The target is an mRNA interferase from Helicobacter.

Target sequence: MIAKKYTPDLGDVVSLDFIPSEETNTSEANPQEAKDIKPKQRLAVVLSPITYNKASGLCVCVPITSQIRDYPFEVPITLKTKMMILADQIKSVDFAQRNATPITKIHISKIYQIKKLLASLLGLQFALN

Starting binder sequence: NRFSEKEYEELYEGLVEELLDLRAAYLGAKSEEDREEILKSYKKRLKANLEMDEDDEEFQEIYRKILEVVLRPGFTKEKAIELAAEIVRRLRSQ

Here is the predicted structure of the unmutated complex.
């Protein structure tokens, strides 16, 4: 058997090969410049727990961007430079297919901020009591 | 010392939520192997959040207390609140 691959865990910042949605079109669907067809790598924060991720082969995550837009669903984070987590752009991705690579872990306060924004977006505050 | 007052408040609130999440994940796990992985994953996050080394005696005591309180029958949100507050008080006294 081949050695085990990395399984993302809640709170990990990962690098993912970002495929411009096999068409859902991401915002920067500038297909190209595109001289190099390889996907660019994107940073994301993993929100799903390791047991779900291991069992499913998927992880639920939100992206990190260097563009700061004063947008209500941004959560600031400092990695090497100041960046923003886009809490409302939740995705489920196949982490092996996207070559997920661990970068660091975020602090619990950031996970809480992301979850609070998602709970507000999804109307979950009434269900959490 | 280590954190501003605002950072202590955020740590406290995050700890409360994470203790509830730990219990739910542990009870919902379908195998002993999954339970062990959940605990291992939680320990790593706790170490990072408290900014302590795993071999720190204070960290080991906090972790042991969390397991003792969170994984027992009768755990409630009120107990999570009390435990998170105790953890933050220990950190402030450092």
């Amino acid at each position: 058997m081949i050695a085990k691959k990395y399984t993302p865990d809640l709170g990990d910042v990962v690098s993912l090969d970002f495929i411009p949605s096999e068409e859902t079109n991401t915002s920067e669907a500038n297909p190209q410049e595109a001289k190099d067809i390889k996907p660019k790598q994107r940073l994301a924060v993993v929100l799903s727990p390791i047991t779900y991720n291991k069992a499913s082969g998927l992880c639920v995550c939100v992206p990190i961007t260097s563009q700061i837009r004063d947008y209500p669903f941004e959560v600031p984070i400092t990695l090497k430079t100041k960046m923003m987590i886009l809490a409302d752009q939740i995705k489920s991705v196949d982490f092996a297919q996207r070559n997920a690579t661990p970068i660091t872990k975020i602090h619990i306060s950031k996970i809480y901020q992301i979850k609070k924004l998602l709970a507000s977006l999804l109307g979950l505050q009434f269900a959490l009591n | 010392n280590r954190f501003s007052e605002k950072e202590y408040e955020e740590l406290y609130e995050g700890l409360v939520e994470e203790l509830l999440d730990l219990r739910a994940a542990y009870l919902g796990a379908k195998s002993e192997e999954d339970r062990e992985e959940i605990l291992k994953s939680y320990k790593k996050r706790l170490k990072a959040n408290l900014e302590m080394d795993e071999d720190d005696e204070e960290f080991q005591e906090i972790y042991r207390k969390i397991l003792e309180v969170v994984l027992r029958p009768g755990f409630t949100k009120e107990k999570a609140i009390e435990l998170a507050a105790e953890i933050v008080r220990r950190l402030r006294s450092q």

All structures and outcomes here are computed predictions, untested by experiment.

How would you characterise the effect on binding of Glu13Phe, in the binder's first helix?

Prediction: Neutral; modelled binding is essentially unaltered. Like the glutamate, phenylalanine rests against target Tyr112. It also reaches target Leu128, but the extra hydrophobic contact brings no clear benefit. The starting sequence remains the working design.

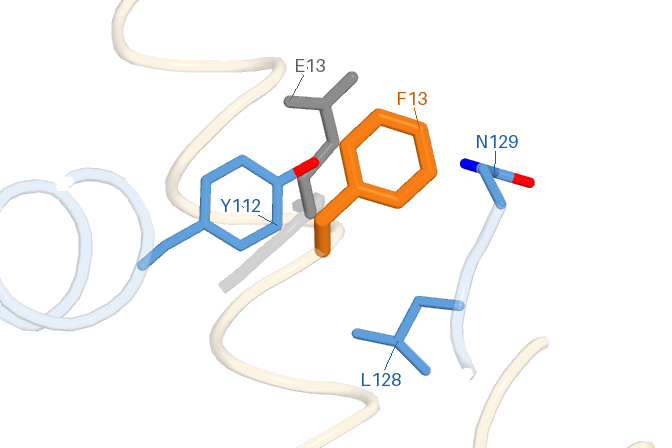
Glu13Phe, with the old side chain gray, the new one orange, and target Tyr112, Leu128 and Asn129 blue. Dashes in these pictures mark polar contacts in a single prediction; the text counts only contacts that most of the models share.

Does Ser41Ala, in the binder's second helix, raise binding?

Prediction: It does, as computed. Serine's hydrogen bond to target Asp9 gives way to packing against target Ile50, suggesting that a small nonpolar group suits this spot. Elsewhere, the binder gains packing and loses salt bridges to target Lys54 and Lys115. Ala41 joins the working design.

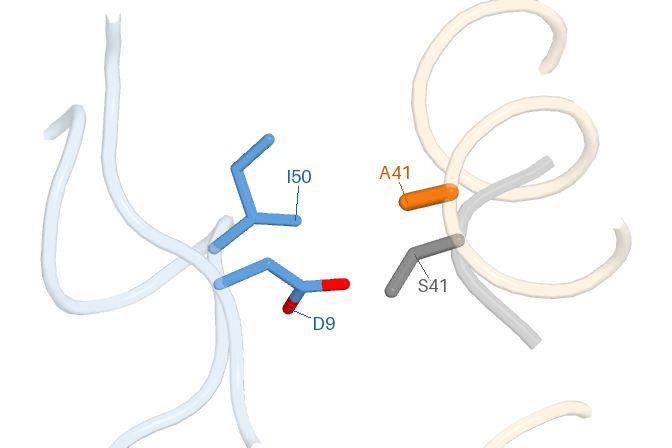
Ser41Ala beside target Asp9 and Ile50.

By your best estimate, does Gly14Gln, in the binder's first helix, strengthen, weaken or preserve binding?

Prediction: It weakens it greatly, by this estimate. Glycine only grazes target Ile108 and Tyr112, and with glutamine the binder cannot be placed reliably. Having no side chain probably lets the helix approach closely here. Gly14 stays.

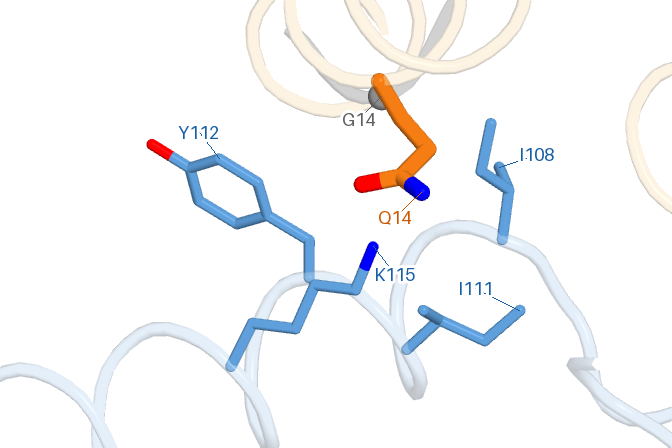
Gly14Gln among target Ile108, Ile111, Tyr112 and Lys115.

How does binding shift, if at all, with Asn49Val in the binder's second helix?

Prediction: Expected binding shifts sharply downward. Asn49 hydrogen-bonds through its backbone to target His107, bonds to the backbone of target Ile108, and packs against that residue. The variant has no dependable bound arrangement, plausibly because valine lacks the hydrogen-bonding amide. Asn49 is retained.

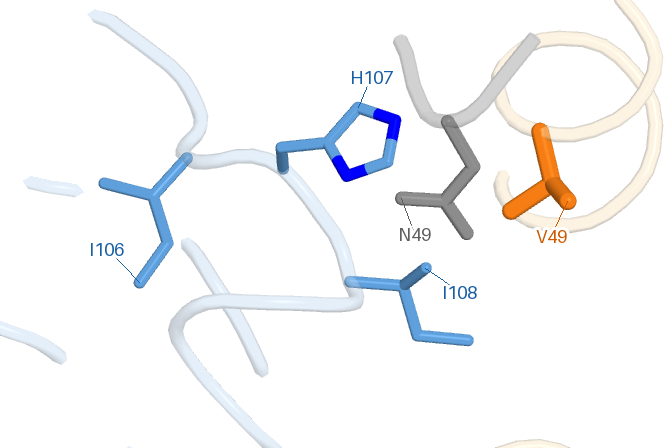
Asn49Val beside target Ile106, His107 and Ile108.

What effect does Leu11Met, in the binder's first helix, have on binding?

Prediction: Favourable; predicted binding improves greatly. Both side chains lie against target His107 and Ile108. Binder Leu15 gains contact with target Ile108, while binder Arg45 loses its salt bridge to target Asp9. These contacts do not explain so large a gain, though flexible, unbranched methionine may fit more snugly. Met11 is carried forward.

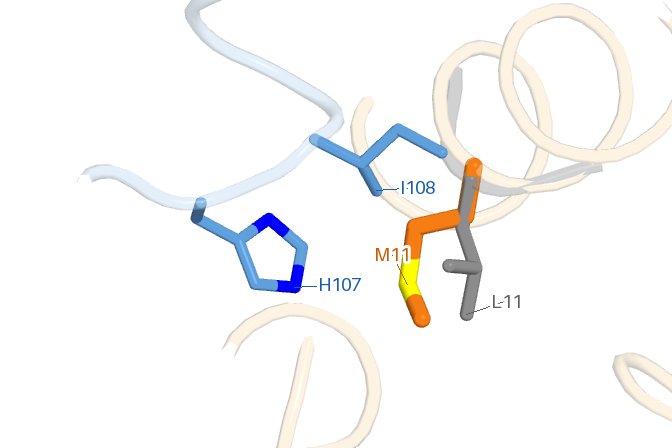
Leu11Met next to target His107 and Ile108.

Does Ala25Glu, in the binder's first helix, raise binding?

Prediction: It does, as modelled. Alanine scarcely reaches target Thr51, whereas glutamate hydrogen-bonds to it and leans on target Pro49. Binder Arg45 also regains its bridge to target Asp9. The longer side chain may help by covering the otherwise unattended proline. Glu25 enters the working design.

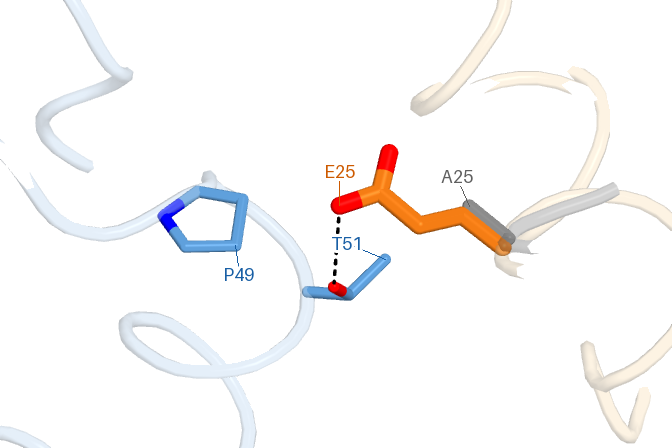
Ala25Glu beside target Pro49 and Thr51.

Would you expect the binder substitutions Met11Leu, Asp34Glu, Arg45Gln and Ala48Tyr together to strengthen, weaken or preserve binding?

Prediction: They weaken it severely, by this estimate. In the working design, Met11 meets target His107 and Ile108. Along the binder's second helix, Asp34 pairs with target Lys54, Arg45 pairs with target Asp9, and Ala48 touches target Lys105. The variant gives no trustworthy complex to compare. Undoing the helpful methionine probably contributes, but the blame cannot be apportioned. None is kept.

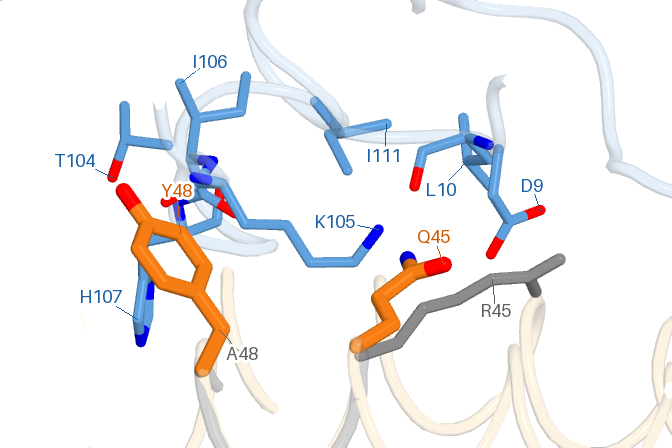
Arg45Gln and Ala48Tyr, overlaid on the earlier design's pose, near target Asp9, Leu10, Lys105 and His107.

Which way, if any, does binding move with Glu13Phe, Glu18Asp and Asp21Met in the binder's first helix, plus Ala48Val in its second?

Prediction: Computed binding moves upward. Binder positions 13, 18 and 48 keep their respective target partners, Tyr112, Ile108 and Lys105. Where Asp21 has no lasting contact, methionine settles against target Leu10 and Pro49. Covering this nonpolar patch is a plausible source of the gain, although no variant isolates it. All four substitutions join the working design.

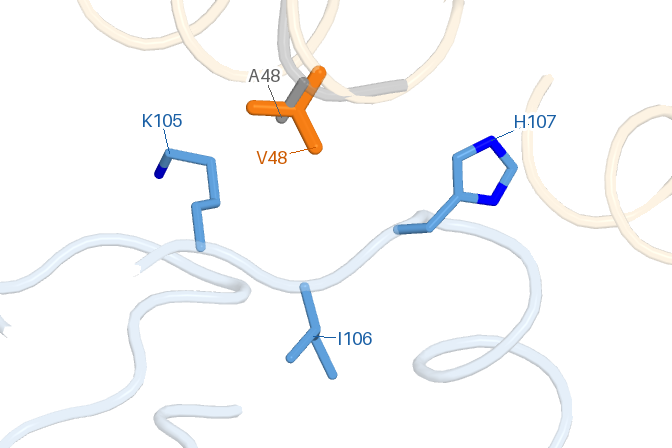
Ala48Val beside target Lys105, Ile106 and His107.

How would you describe the effect of binder Phe13Met on binding?

Prediction: Neutral; expected binding hardly changes. Methionine takes over phenylalanine's packing against target Tyr112, so an aromatic ring seems unnecessary. Phe13 stays.

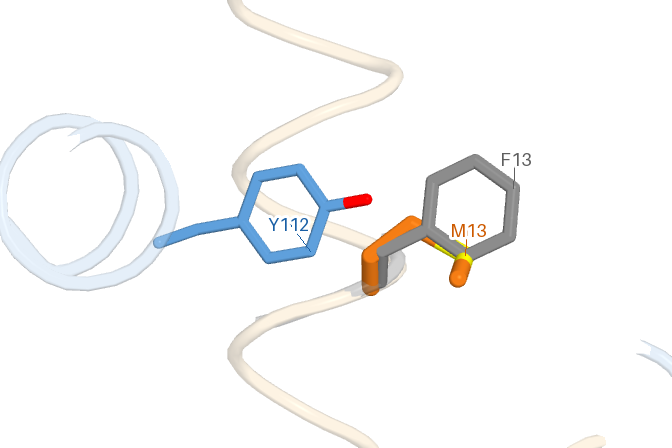
Phe13Met next to target Tyr112.

Does Glu51Leu, in a binder loop, increase binding?

Prediction: It doesn't; modelled binding is flat. Glutamate only brushes target His107, and leucine finds no consistent partner, so its hydrophobic surface apparently goes unused. Glu51 remains.

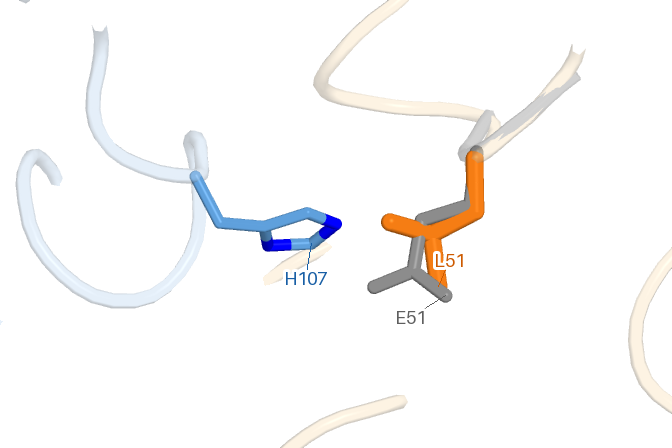
Glu51Leu near target His107.

What is your estimate for binder Glu25Ala: stronger, weaker or preserved binding?

Prediction: Preserved, by this estimate. The hydrogen bond and packing with target Thr51 dwindle to a faint touch, while binder Glu17 gains a salt bridge to target Lys115. Glutamate may matter less now that binder Met21 covers target Pro49. The working design keeps Glu25.

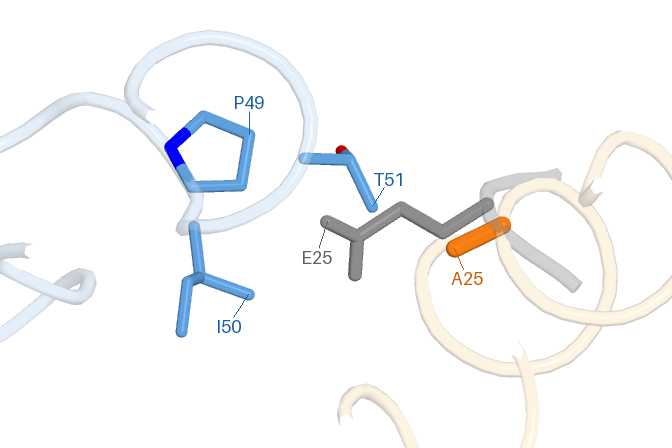
Glu25Ala beside target Pro49, Ile50 and Thr51.

How, if at all, does binding shift when the binder takes Glu10Asp, Phe13Glu and Asp18Met in its first helix and Val48Tyr in its second?

Prediction: Computed binding shifts downward. The shorter Asp10 keeps the hydrogen bond to target Gln113 but stops packing against it. Positions 13 and 18 still meet target Tyr112 and Ile108. Tyr48 retains valine's contact with target Lys105, bonds to its backbone and reaches target Ile106. Elsewhere, packing on target Ile50 and Thr51 thins, and binder Asp34 loses its bridge to target Lys54. The losses may outweigh the gains, but no single substitution can be blamed. All are dropped.

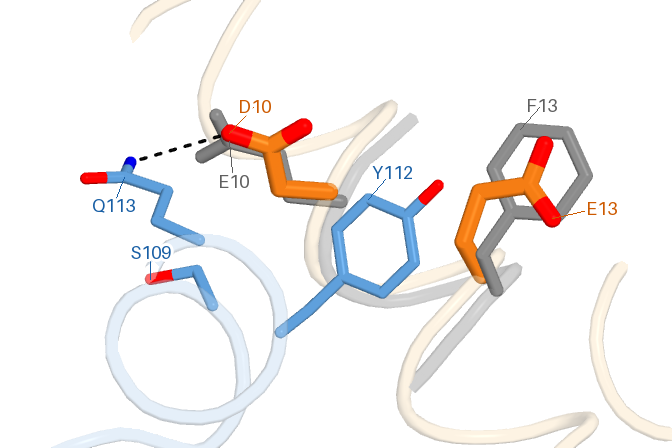
Glu10Asp and Phe13Glu beside target Ser109, Tyr112 and Gln113.

What is the effect of binder Phe13Gln on binding?

Prediction: Neutral; predicted binding is about the same. Polar glutamine lies against target Tyr112 as phenylalanine does, suggesting that this contact accepts varied chemistry. The working design is unchanged.

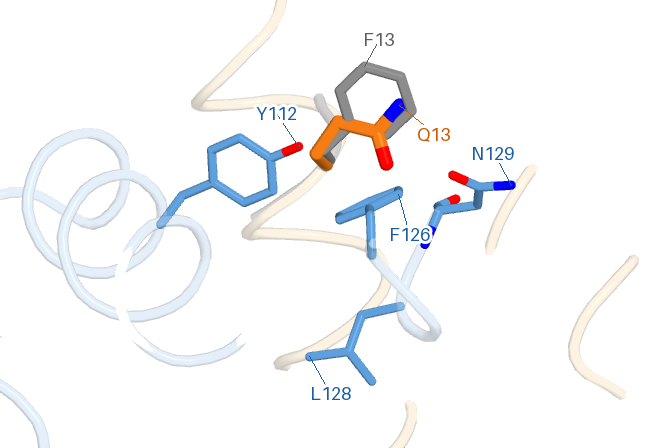
Phe13Gln with target Tyr112, Phe126, Leu128 and Asn129.

Does Asp34Asn, in the binder's second helix, improve binding?

Prediction: It doesn't; expected binding stays level. Removing the charge reduces a salt bridge with target Lys54 to a glancing contact. Binder Glu37 still pairs with that lysine, and binder Glu17 gains a bridge to target Lys115; either may cushion the loss. Asp34 stays.

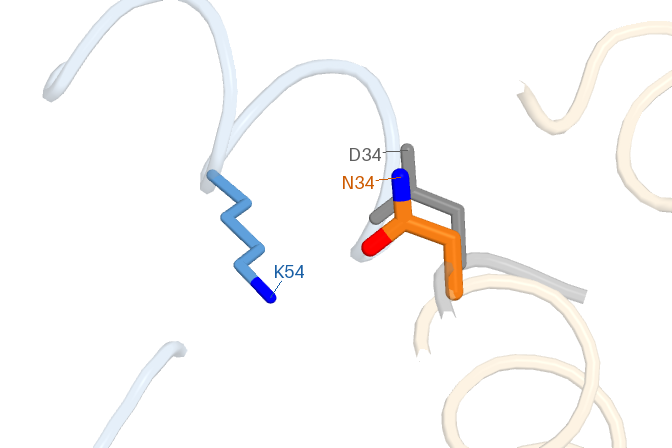
Asp34Asn near target Lys54.

Would you estimate that Glu37Asp, also in the binder's second helix, strengthens, weakens or preserves binding?

Prediction: It preserves it, as computed. The shorter acid keeps the salt bridge to target Lys54 but gives up packing against it and target Ile50, so that packing appears dispensable. Glu37 is retained.

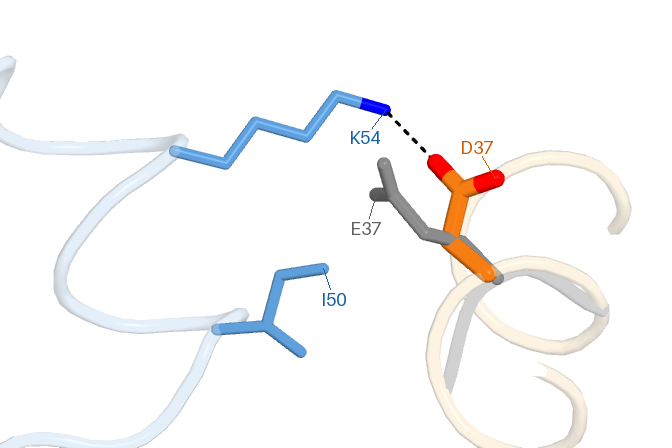
Glu37Asp beside target Ile50 and Lys54.

Does binding shift, and which way, with the binder's helix substitutions Leu15Ile, Glu25Ala and Val48Met, plus Glu51Tyr in the loop?

Prediction: Modelled binding shifts downward. Position 15 still only skims target Ile108, and Ala25 forfeits the hydrogen bond to target Thr51. Met48 reaches beyond target Lys105 to Ile106 and His107, while Tyr51 turns a slight touch on that histidine into packing and a hydrogen bond. Meanwhile, binder Phe3 loses contact with target His107, and binder Arg45 with target Lys105. The larger side chains may displace their neighbours, though the effects cannot be separated. None is adopted.

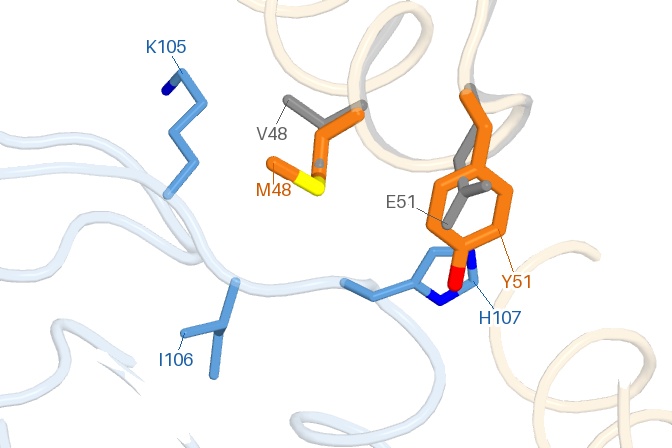
Val48Met and Glu51Tyr around target Lys105, Ile106 and His107.

The best design overall carries Leu11Met, Glu13Phe, Glu18Asp, Asp21Met, Ala25Glu, Ser41Ala and Ala48Val. It is predicted to bind far better than the starting binder, with a confidently modelled interface.

Final sequence: NRFSEKEYEEMYFGLVEDLLMLRAEYLGAKSEEDREEILKAYKKRLKVNLEMDEDDEEFQEIYRKILEVVLRPGFTKEKAIELAAEIVRRLRSQ

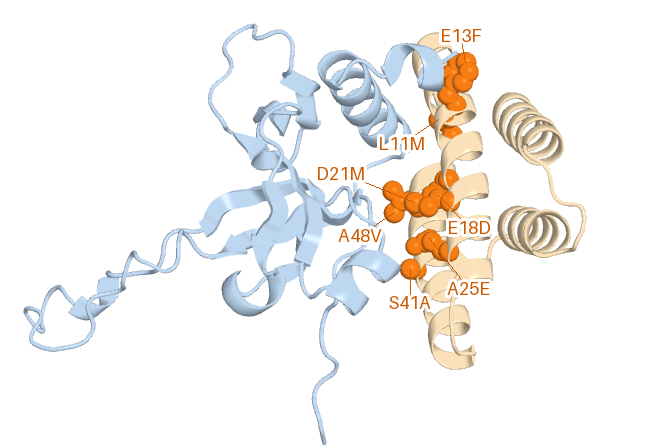
The whole final complex, with the target pale blue, the binder pale orange, and side chains that differ from the start as orange spheres.

The predictions favour a binder that fits closely around target His107, Ile108 and Tyr112, with methionine rather than leucine at binder position 11, glycine at 14 and a hydrogen-bonding asparagine at 49. Against the target's nonpolar Leu10, Pro49 and Ile50, they favour alanine at binder position 41 and, less certainly, methionine at 21. Binder Arg45 opposite target Asp9 and an acid at binder position 37 opposite target Lys54 supply complementary charges, though neither charge is tested alone. Binder positions 13, 25, 34 and 51 tolerate the single substitutions tried once the rest is in place.

The predictions argue most clearly against adding bulk at binder position 14 or trading the amide at 49 for a nonpolar branch. Large residues at 48 also warrant caution, although they appear only in combinations, all with poorer predicted binding despite the new contacts some of them make.